# Tuning a minibinder against a YEATS domain-containing protein

The target is a YEATS domain-containing protein from Bilateria: MENQCTVQVKLELGHRAQLRKKVTSEGFTHDWMVFVRGPETGDIQHFVEKVVFRLHESFPKPKRVCKEPPYKVEESSYAGFLMPIEVYFKNKEEPKKVCFNYDLFLNLEGNPPVNHLRCEKLTFNNPTKEFRRKLIKAGGVRLTDTQAGSLH

The starting minibinder is: GYKPKKLEELPEDIRKKAEDLMDIAKEKLKDKVENSDSDFVEAEIEYKGKIYMAILYPAAGMLNIYDLESGKLFFPILFKGDEIWVLAIQ

Folding the sequences together gives this model.
Amino acid sequence: MENQCTVQVKLELGHRAQLRKKVTSEGFTHDWMVFVRGPETGDIQHFVEKVVFRLHESFPKPKRVCKEPPYKVEESSYAGFLMPIEVYFKNKEEPKKVCFNYDLFLNLEGNPPVNHLRCEKLTFNNPTKEFRRKLIKAGGVRLTDTQAGSLH
Amino acid sequence: GYKPKKLEELPEDIRKKAEDLMDIAKEKLKDKVENSDSDFVEAEIEYKGKIYMAILYPAAGMLNIYDLESGKLFFPILFKGDEIWVLAIQ
Repeated sequence: MENQCTVQVKLELGHRAQLRKKVTSEGFTHDWMVFVRGPETGDIQHFVEKVVFRLHESFPKPKRVCKEPPYKVEESSYAGFLMPIEVYFKNKEEPKKVCFNYDLFLNLEGNPPVNHLRCEKLTFNNPTKEFRRKLIKAGGVRLTDTQAGSLH
Repeated sequence: GYKPKKLEELPEDIRKKAEDLMDIAKEKLKDKVENSDSDFVEAEIEYKGKIYMAILYPAAGMLNIYDLESGKLFFPILFKGDEIWVLAIQ
């Protein structure tokens, strides 16, 4: 029974962006914030070791590491970019991490500020007992054989 | 920043590239739109030997195309009725 389980957890990735009233001395037109969080029903710190936000190479120290919540980065820029976000798991076996290509888009002139939420489901097949406990404690749900089969 | 422009107002070489990328992205993403419960769908696409990431938000009518190597935004494309608008940055 324990060797035949599937656990699903939810992650939320998102960002906010708004046009500045005054452009910065570096020419940045927008302020933005990007984050990774759990849904209200759970605490992803139970299974997340760290989150790495890989900013565009033009930023100083573009590898931003959050080892504890809040997993977020606040910055300014003049353009959007595709941001790899790596979520590392407290897992002794594979998978050790997941990577998302996060679309950090900015609002175009004349459009309202951005407030975007991207919901992701992670599915772990036959996790170790130790990792399973962390997933469940974080709000993960153990699926039945029927539920696991229908999700593909 | 740059103002959005109608697709037909772009220089011909840029307009052609935008049109080609849109066509490739729409074809690659059509089945994903029907099969996803997410508010966006995405795919890697290839054009003239380069790899791009195309990300479509059907409800918002927005298609963002990135140069995958650099992560730089290449084209934000907005669909407003029959009009297509592109941010002319490059």

All structures and changes in binding described here are computed predictions, not measurements.

## Round 1: Y57R

Problem: Binder Y57, on strand 2, hydrogen-bonds to target D103 and rests against target F105. Is Y57R predicted to weaken or strengthen the association?

Solution: To weaken it, so the starting design remains the current lead. The variant cannot be placed reliably on the target, which leaves its contacts unknown. Losing a ring that offers both packing and a hydroxyl group is a plausible cause.

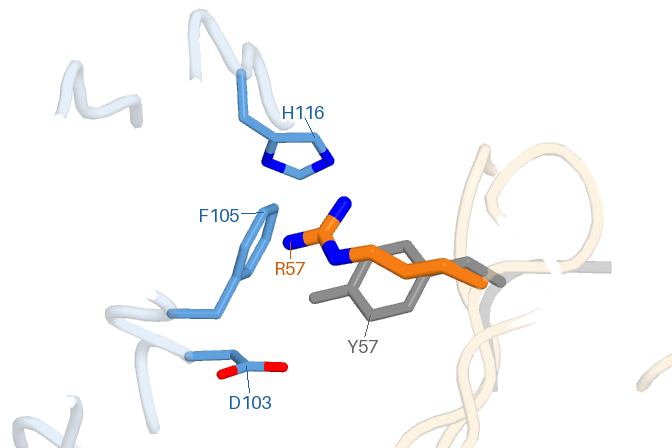
Y57R is laid onto the earlier design's pose near target D103, F105 and H116, with the old side chain gray, the new one orange and target residues blue. Each close-up shows one of several predicted models, with close polar atoms joined by dashes; only those that persist from model to model count as bonds in the text.

## Round 2: Y66E

Problem: On strand 3, binder Y66 lies against target F81, L82 and D103, and hydrogen-bonds to that aspartate. Does Y66E favour predicted binding or disfavour it?

Solution: It disfavours it heavily and is dropped. No dependable model of the complex emerges. Glutamate probably fits poorly because it gives up the tyrosine's shape and brings negative charge towards target D103.

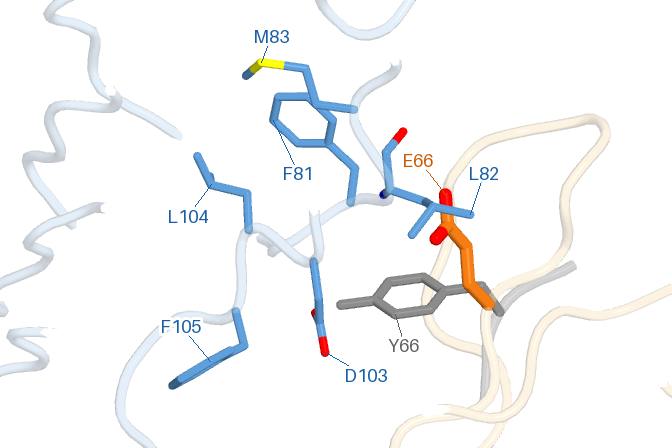
Y66E is overlaid on the earlier design's pose beside target F81, L82, M83, D103, L104 and F105.

## Round 3: E42Y

Problem: Binder E42, on strand 1, only grazes target N101 and R118. In brief, what does E42Y do to binding?

Solution: Predicted binding is reduced, and E42 stays. The tyrosine finds no lasting partner, and binder D39 loses its hydrogen bond to target H116. A negative charge near target R118 may be useful even without close contact.

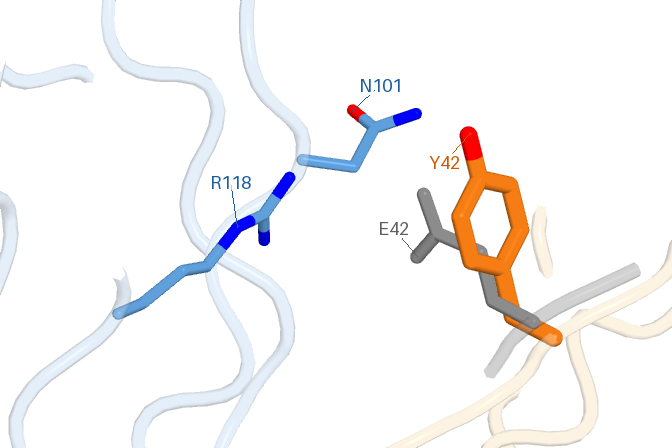
E42Y is shown with target N101 and R118.

## Round 4: K72S

Problem: Binder K72 sits in a loop, just brushing target H56. Does K72S loosen or tighten the modelled association?

Solution: It tightens it greatly, and this variant becomes the current lead. S72 hydrogen-bonds to target H56. A short side chain seems to put its polar group at a suitable distance, where the long, flexible lysine does not.

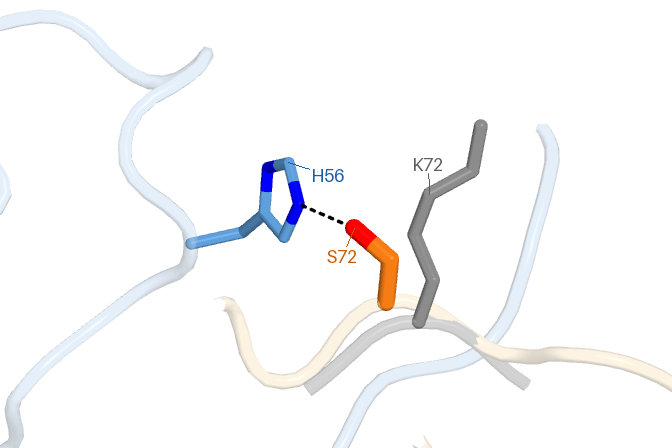
K72S is shown with target H56.

## Round 5: Y57R

Problem: In the current lead, now carrying S72, binder Y57 presses against target D103 and F105 and hydrogen-bonds to D103. Is Y57R expected to help or hinder binding in this setting?

Solution: To hinder it, so Y57 stays. This time contacts can be read: R57 forms a salt bridge with target D103, lies against F105 and hydrogen-bonds to H116. These look attractive and do not themselves explain the loss. Perhaps a rigid ring fits this surface at less cost than a flexible, charged chain.

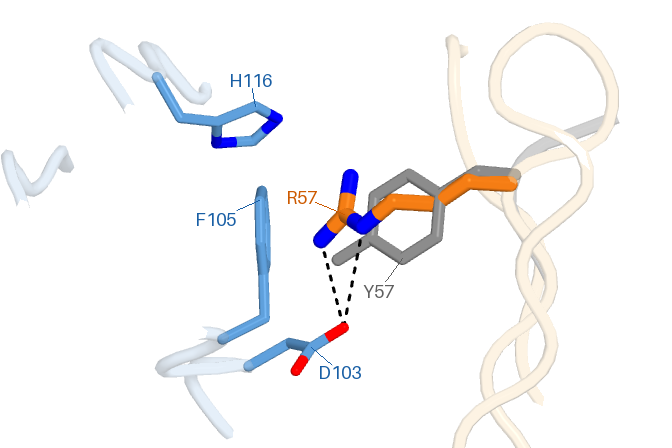
Y57R appears beside target D103, F105 and H116.

## Round 6: E42L

Problem: Binder E42 still makes only glancing contact with target N101 and R118. How would you sum up the effect of E42L?

Solution: Lower predicted binding, and the current lead stands. Leucine makes no persistent contact with the target. Like tyrosine, it removes the acidic group, which supports the idea that charge matters here.

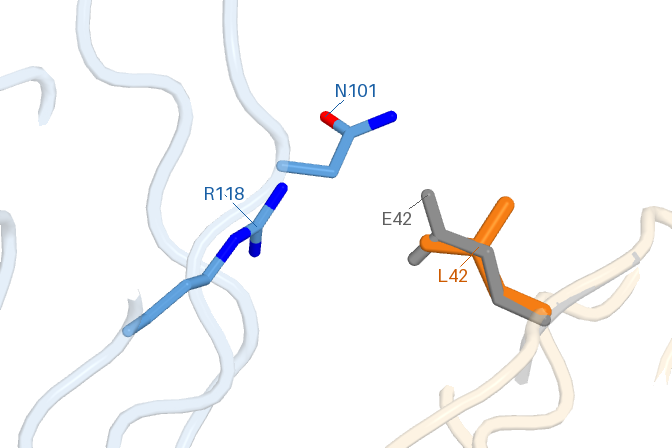
E42L appears beside target N101 and R118.

## Round 7: F40K

Problem: Binder F40, in a loop, leans on target R118. Should F40K weaken or strengthen the association?

Solution: It is predicted to weaken it sharply and is set aside. The lysine still lies against target R118, but now positive charges sit close together. Repulsion probably replaces the favourable pairing of an aromatic ring with arginine.

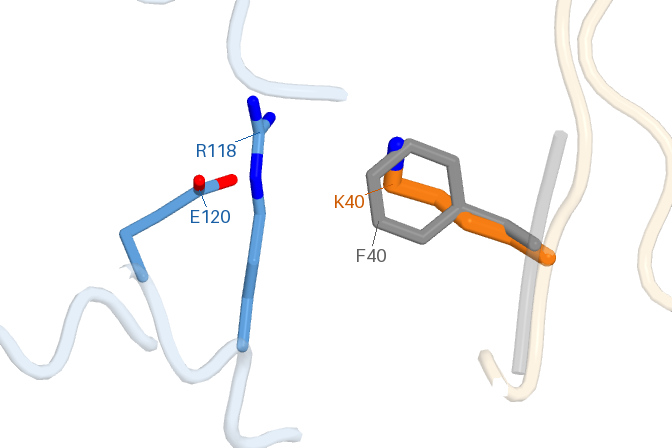
F40K is drawn with target R118 and E120.

## Round 8: S72Y

Problem: Binder S72 hydrogen-bonds to target H56 from its loop. Does S72Y work for binding or against it?

Solution: Against it, by prediction, so S72 is retained. The tyrosine hydrogen-bonds to target H56 and S58 and rests on H56 and A79. Binder S70 gains a backbone hydrogen bond to target H56, while binder L73 settles against target G80 and pairs with its backbone.

Elsewhere, however, binder Y2 loses its hydrogen bond to the backbone of target G80, and binder Y57 loses its packing against target D103 and F105. The bulky ring seems to win local contacts by disturbing more valuable ones.

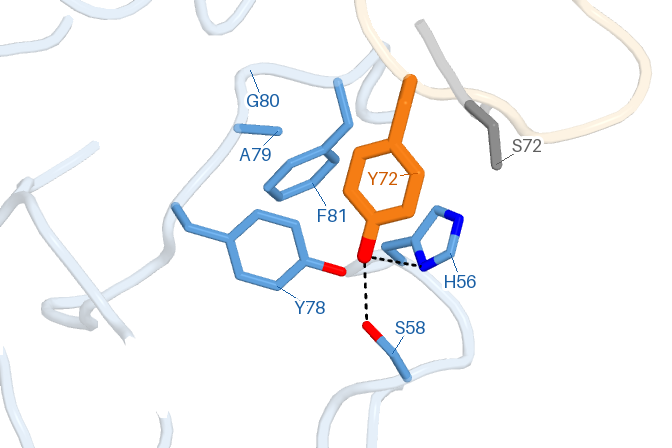
S72Y is drawn with target H56, S58, Y78, A79, G80 and F81.

## Round 9: F40L

Problem: The ring of binder F40 lies against target R118. What, in short, follows from F40L?

Solution: Predicted binding falls, and F40 stays. Leucine hardly reaches target R118. Since it adds no charge, the result suggests that hydrophobicity alone cannot replace the broad aromatic face.

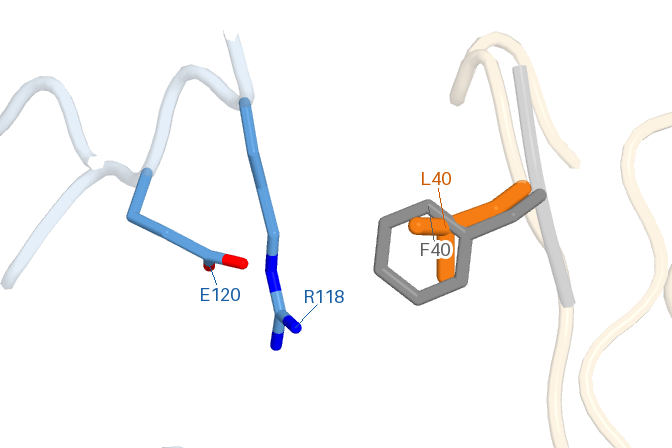
F40L is shown near target R118 and E120.

## Round 10: S72A

Problem: Binder S72 has target H56 as its hydrogen-bonding partner. Does S72A make the predicted association weaker or stronger?

Solution: Weaker, and the current lead keeps its serine. Alanine merely skims target H56. It is essentially serine without the hydroxyl, so the hydrogen bond appears to matter in addition to small size.

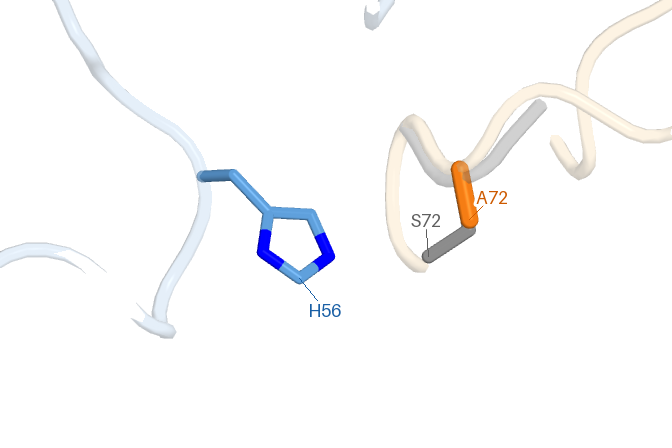
S72A is shown near target H56.

## Round 11: L68F

Problem: Binder L68, in a loop, has only faint contact with target L82. Does L68F favour binding or disfavour it?

Solution: Neither, it seems: predicted binding is about the same, and L68 stays. Phenylalanine grazes target L82 and N101. The position is probably too peripheral for a larger side chain to bury much more surface.

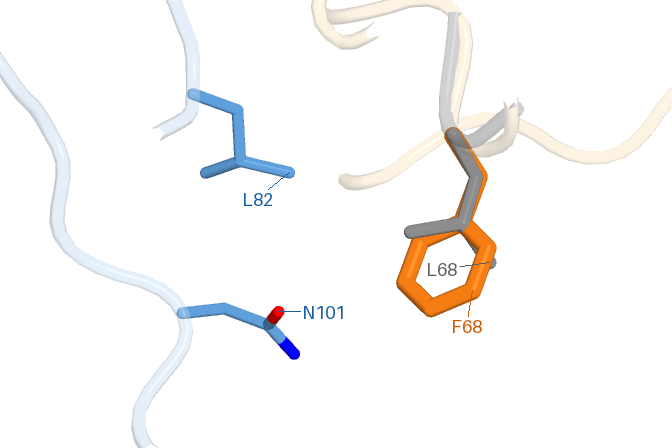
L68F appears with target L82 and N101.

## Round 12: F40V

Problem: Consider again binder F40, resting on target R118. How would you summarise the consequence of F40V?

Solution: A large drop in predicted binding, so the mutation is discarded. Valine keeps no stable hold on the target, and the hydrogen bond from binder D39 to target H116 disappears. Shorter than leucine, valine presumably falls further short of the arginine.

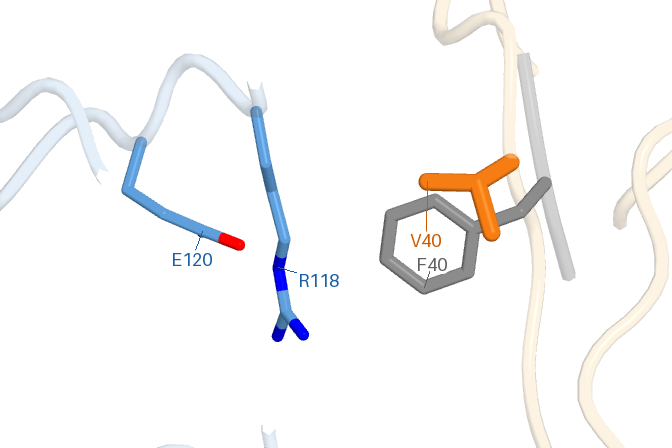
F40V appears with target R118 and E120.

## Round 13: Y66W

Problem: Binder Y66 nestles against target F81, L82 and D103 while hydrogen-bonding to D103. Would Y66W weaken or strengthen the association?

Solution: It weakens the predicted association severely, and Y66 stays. The bound arrangement is too uncertain to supply an explanation. With glutamate also faring badly, the site may need tyrosine's particular size and hydroxyl position, which even another aromatic residue does not reproduce.

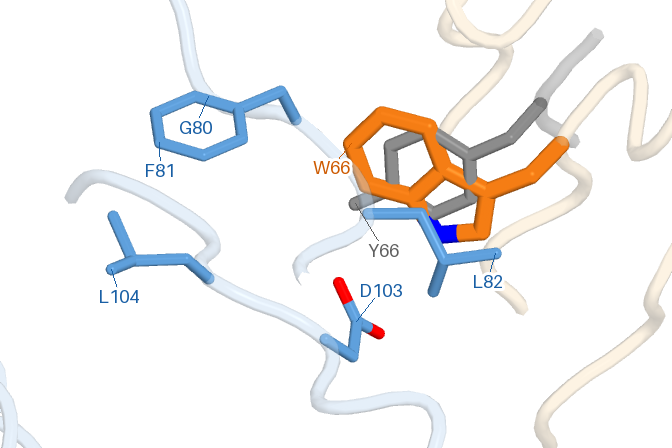
Y66W is shown among target G80, F81, L82, D103 and L104.

## Round 14: F74V

Problem: Binder F74, on strand 4, has no consistent contact with the target. Does F74V help binding or hinder it?

Solution: It helps predicted binding, and the current lead becomes K72S+F74V. Valine does not engage the target steadily either, so the contacts do not explain the gain. An indirect effect is possible, since valine is well suited to β-strands.

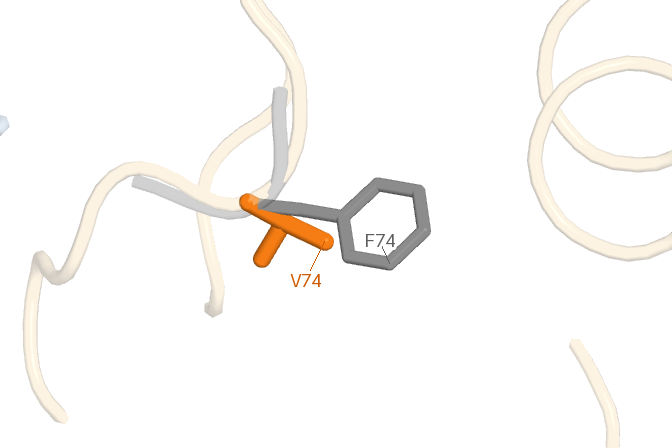
F74V is shown with no target residue close enough to be drawn.

## Round 15: E42D

Problem: In the current lead, binder E42 lightly brushes target N101. What is the net effect of E42D?

Solution: Essentially unaltered predicted binding, and E42 is kept. Aspartate has no regular partner on the target, yet it is tolerated where tyrosine and leucine are not. Those comparisons use earlier leads, but together they suggest that negative charge matters more than reach.

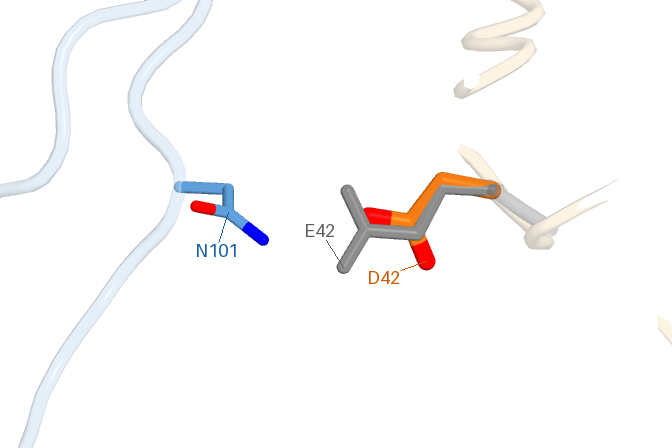
E42D is drawn beside target N101.

## Round 16: M53R

Problem: Binder M53, on strand 2, sits against target L82. Is the association expected to weaken or strengthen with M53R?

Solution: To weaken, so M53 remains. Arginine still lies against target L82, and no lost contact accounts for the result. Its charged tip is probably a poorer neighbour for leucine than the nonpolar methionine is.

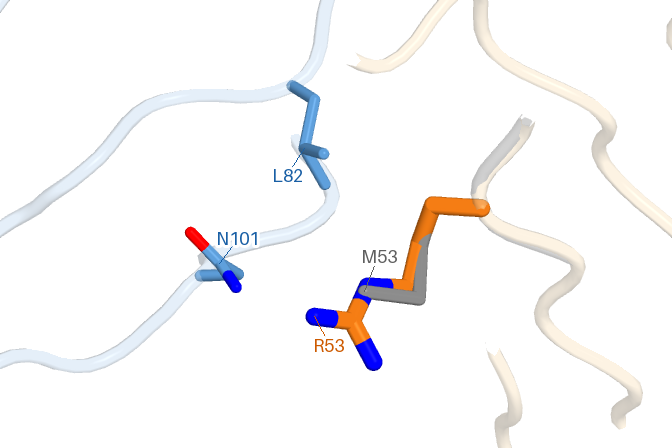
M53R is drawn beside target L82 and N101.

## Round 17: P76Q

Problem: Binder P76, on strand 4, makes no sustained contact with the target. Is P76Q favourable or unfavourable for binding?

Solution: Favourable in the prediction, making K72S+F74V+P76Q the current lead. Q76 hydrogen-bonds to the backbone of target L106 and rests against L108. Binder Y2 also gains packing against target H30 and L106, and a backbone-to-backbone hydrogen bond with target E109.

Glutamine's reach likely helps, and removing proline may relax the strand. The direct contacts and those of binder Y2 arrive together, so their contributions cannot be separated.

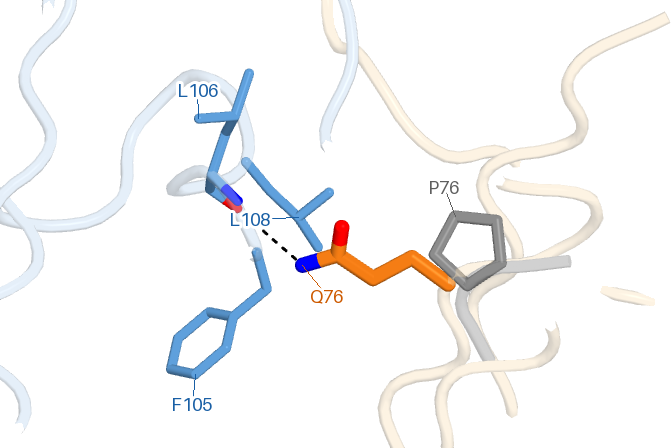
P76Q is shown with target F105, L106 and L108.

## Round 18: K3I

Problem: Binder K3, in the N-terminal loop, lies along target E109. What does K3I mean for binding?

Solution: Little or no predicted change, and K3 stays. Isoleucine rests on target E109 as well, suggesting that this contact depends little on lysine's positive charge.

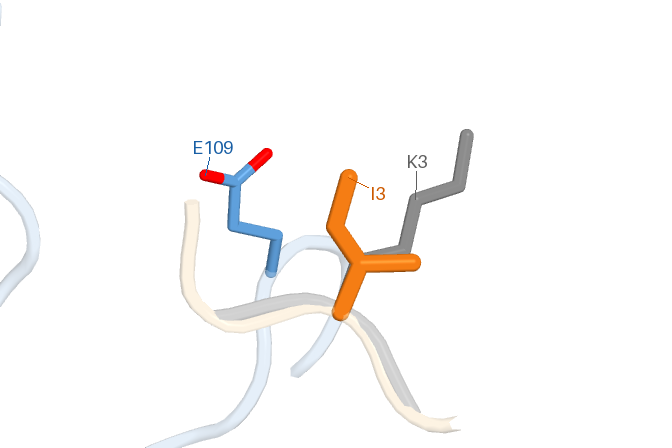
K3I is shown with target E109.

## What the predictions favour

The best design overall carries K72S+F74V+P76Q. Its interface is modelled with confidence, and its predicted binding is far better than that of the starting design.

Its sequence is: GYKPKKLEELPEDIRKKAEDLMDIAKEKLKDKVENSDSDFVEAEIEYKGKIYMAILYPAAGMLNIYDLESGSLVFQILFKGDEIWVLAIQ

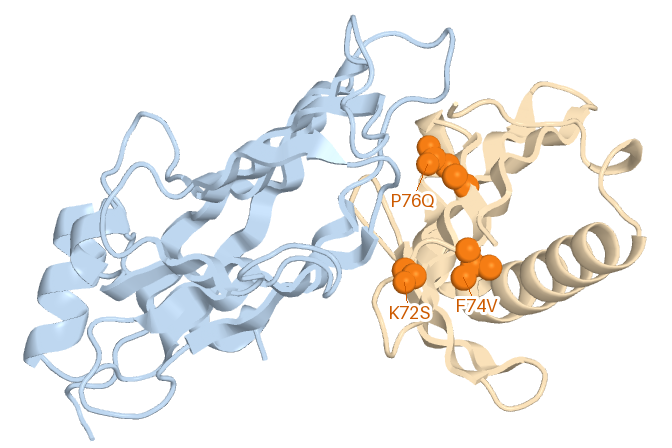
The whole final complex shows the target in pale blue and the binder in pale orange, with side chains that differ from the start as orange spheres.

At the centre, the predictions favour tyrosines at binder positions 57 and 66. Both hydrogen-bond to target D103, while Y57 covers target F105 and Y66 covers target F81 and L82. Nonpolar methionine is preferred to arginine at binder position 53, facing target L82, and an aromatic ring is preferred at position 40, facing target R118.

Around that centre, they favour a small hydrogen-bonding side chain at binder position 72 for target H56, and glutamine at 76 for the target loop holding L106 and L108. Valine at binder position 74 and an acidic residue at 42 are also preferred despite little direct contact. Binder positions 3 and 68 tolerate the hydrophobic mutations tried.

Other modelled contacts remain untested by mutation. Binder I55 and N64 meet target D103, binder M62 meets target F105, and binder G71 pairs with the backbone of target L82. Binder Y2, P4, L78 and L87 gather around target L108.

The predictions argue most strongly against glutamate or tryptophan at binder position 66 and lysine or valine at 40. They also disfavour leucine at 40, arginine at 53 or 57, an uncharged residue at 42, and either bulk or a missing hydroxyl at 72. Extra contacts at one position are no guarantee of better predicted binding, especially when they displace packing at the centre.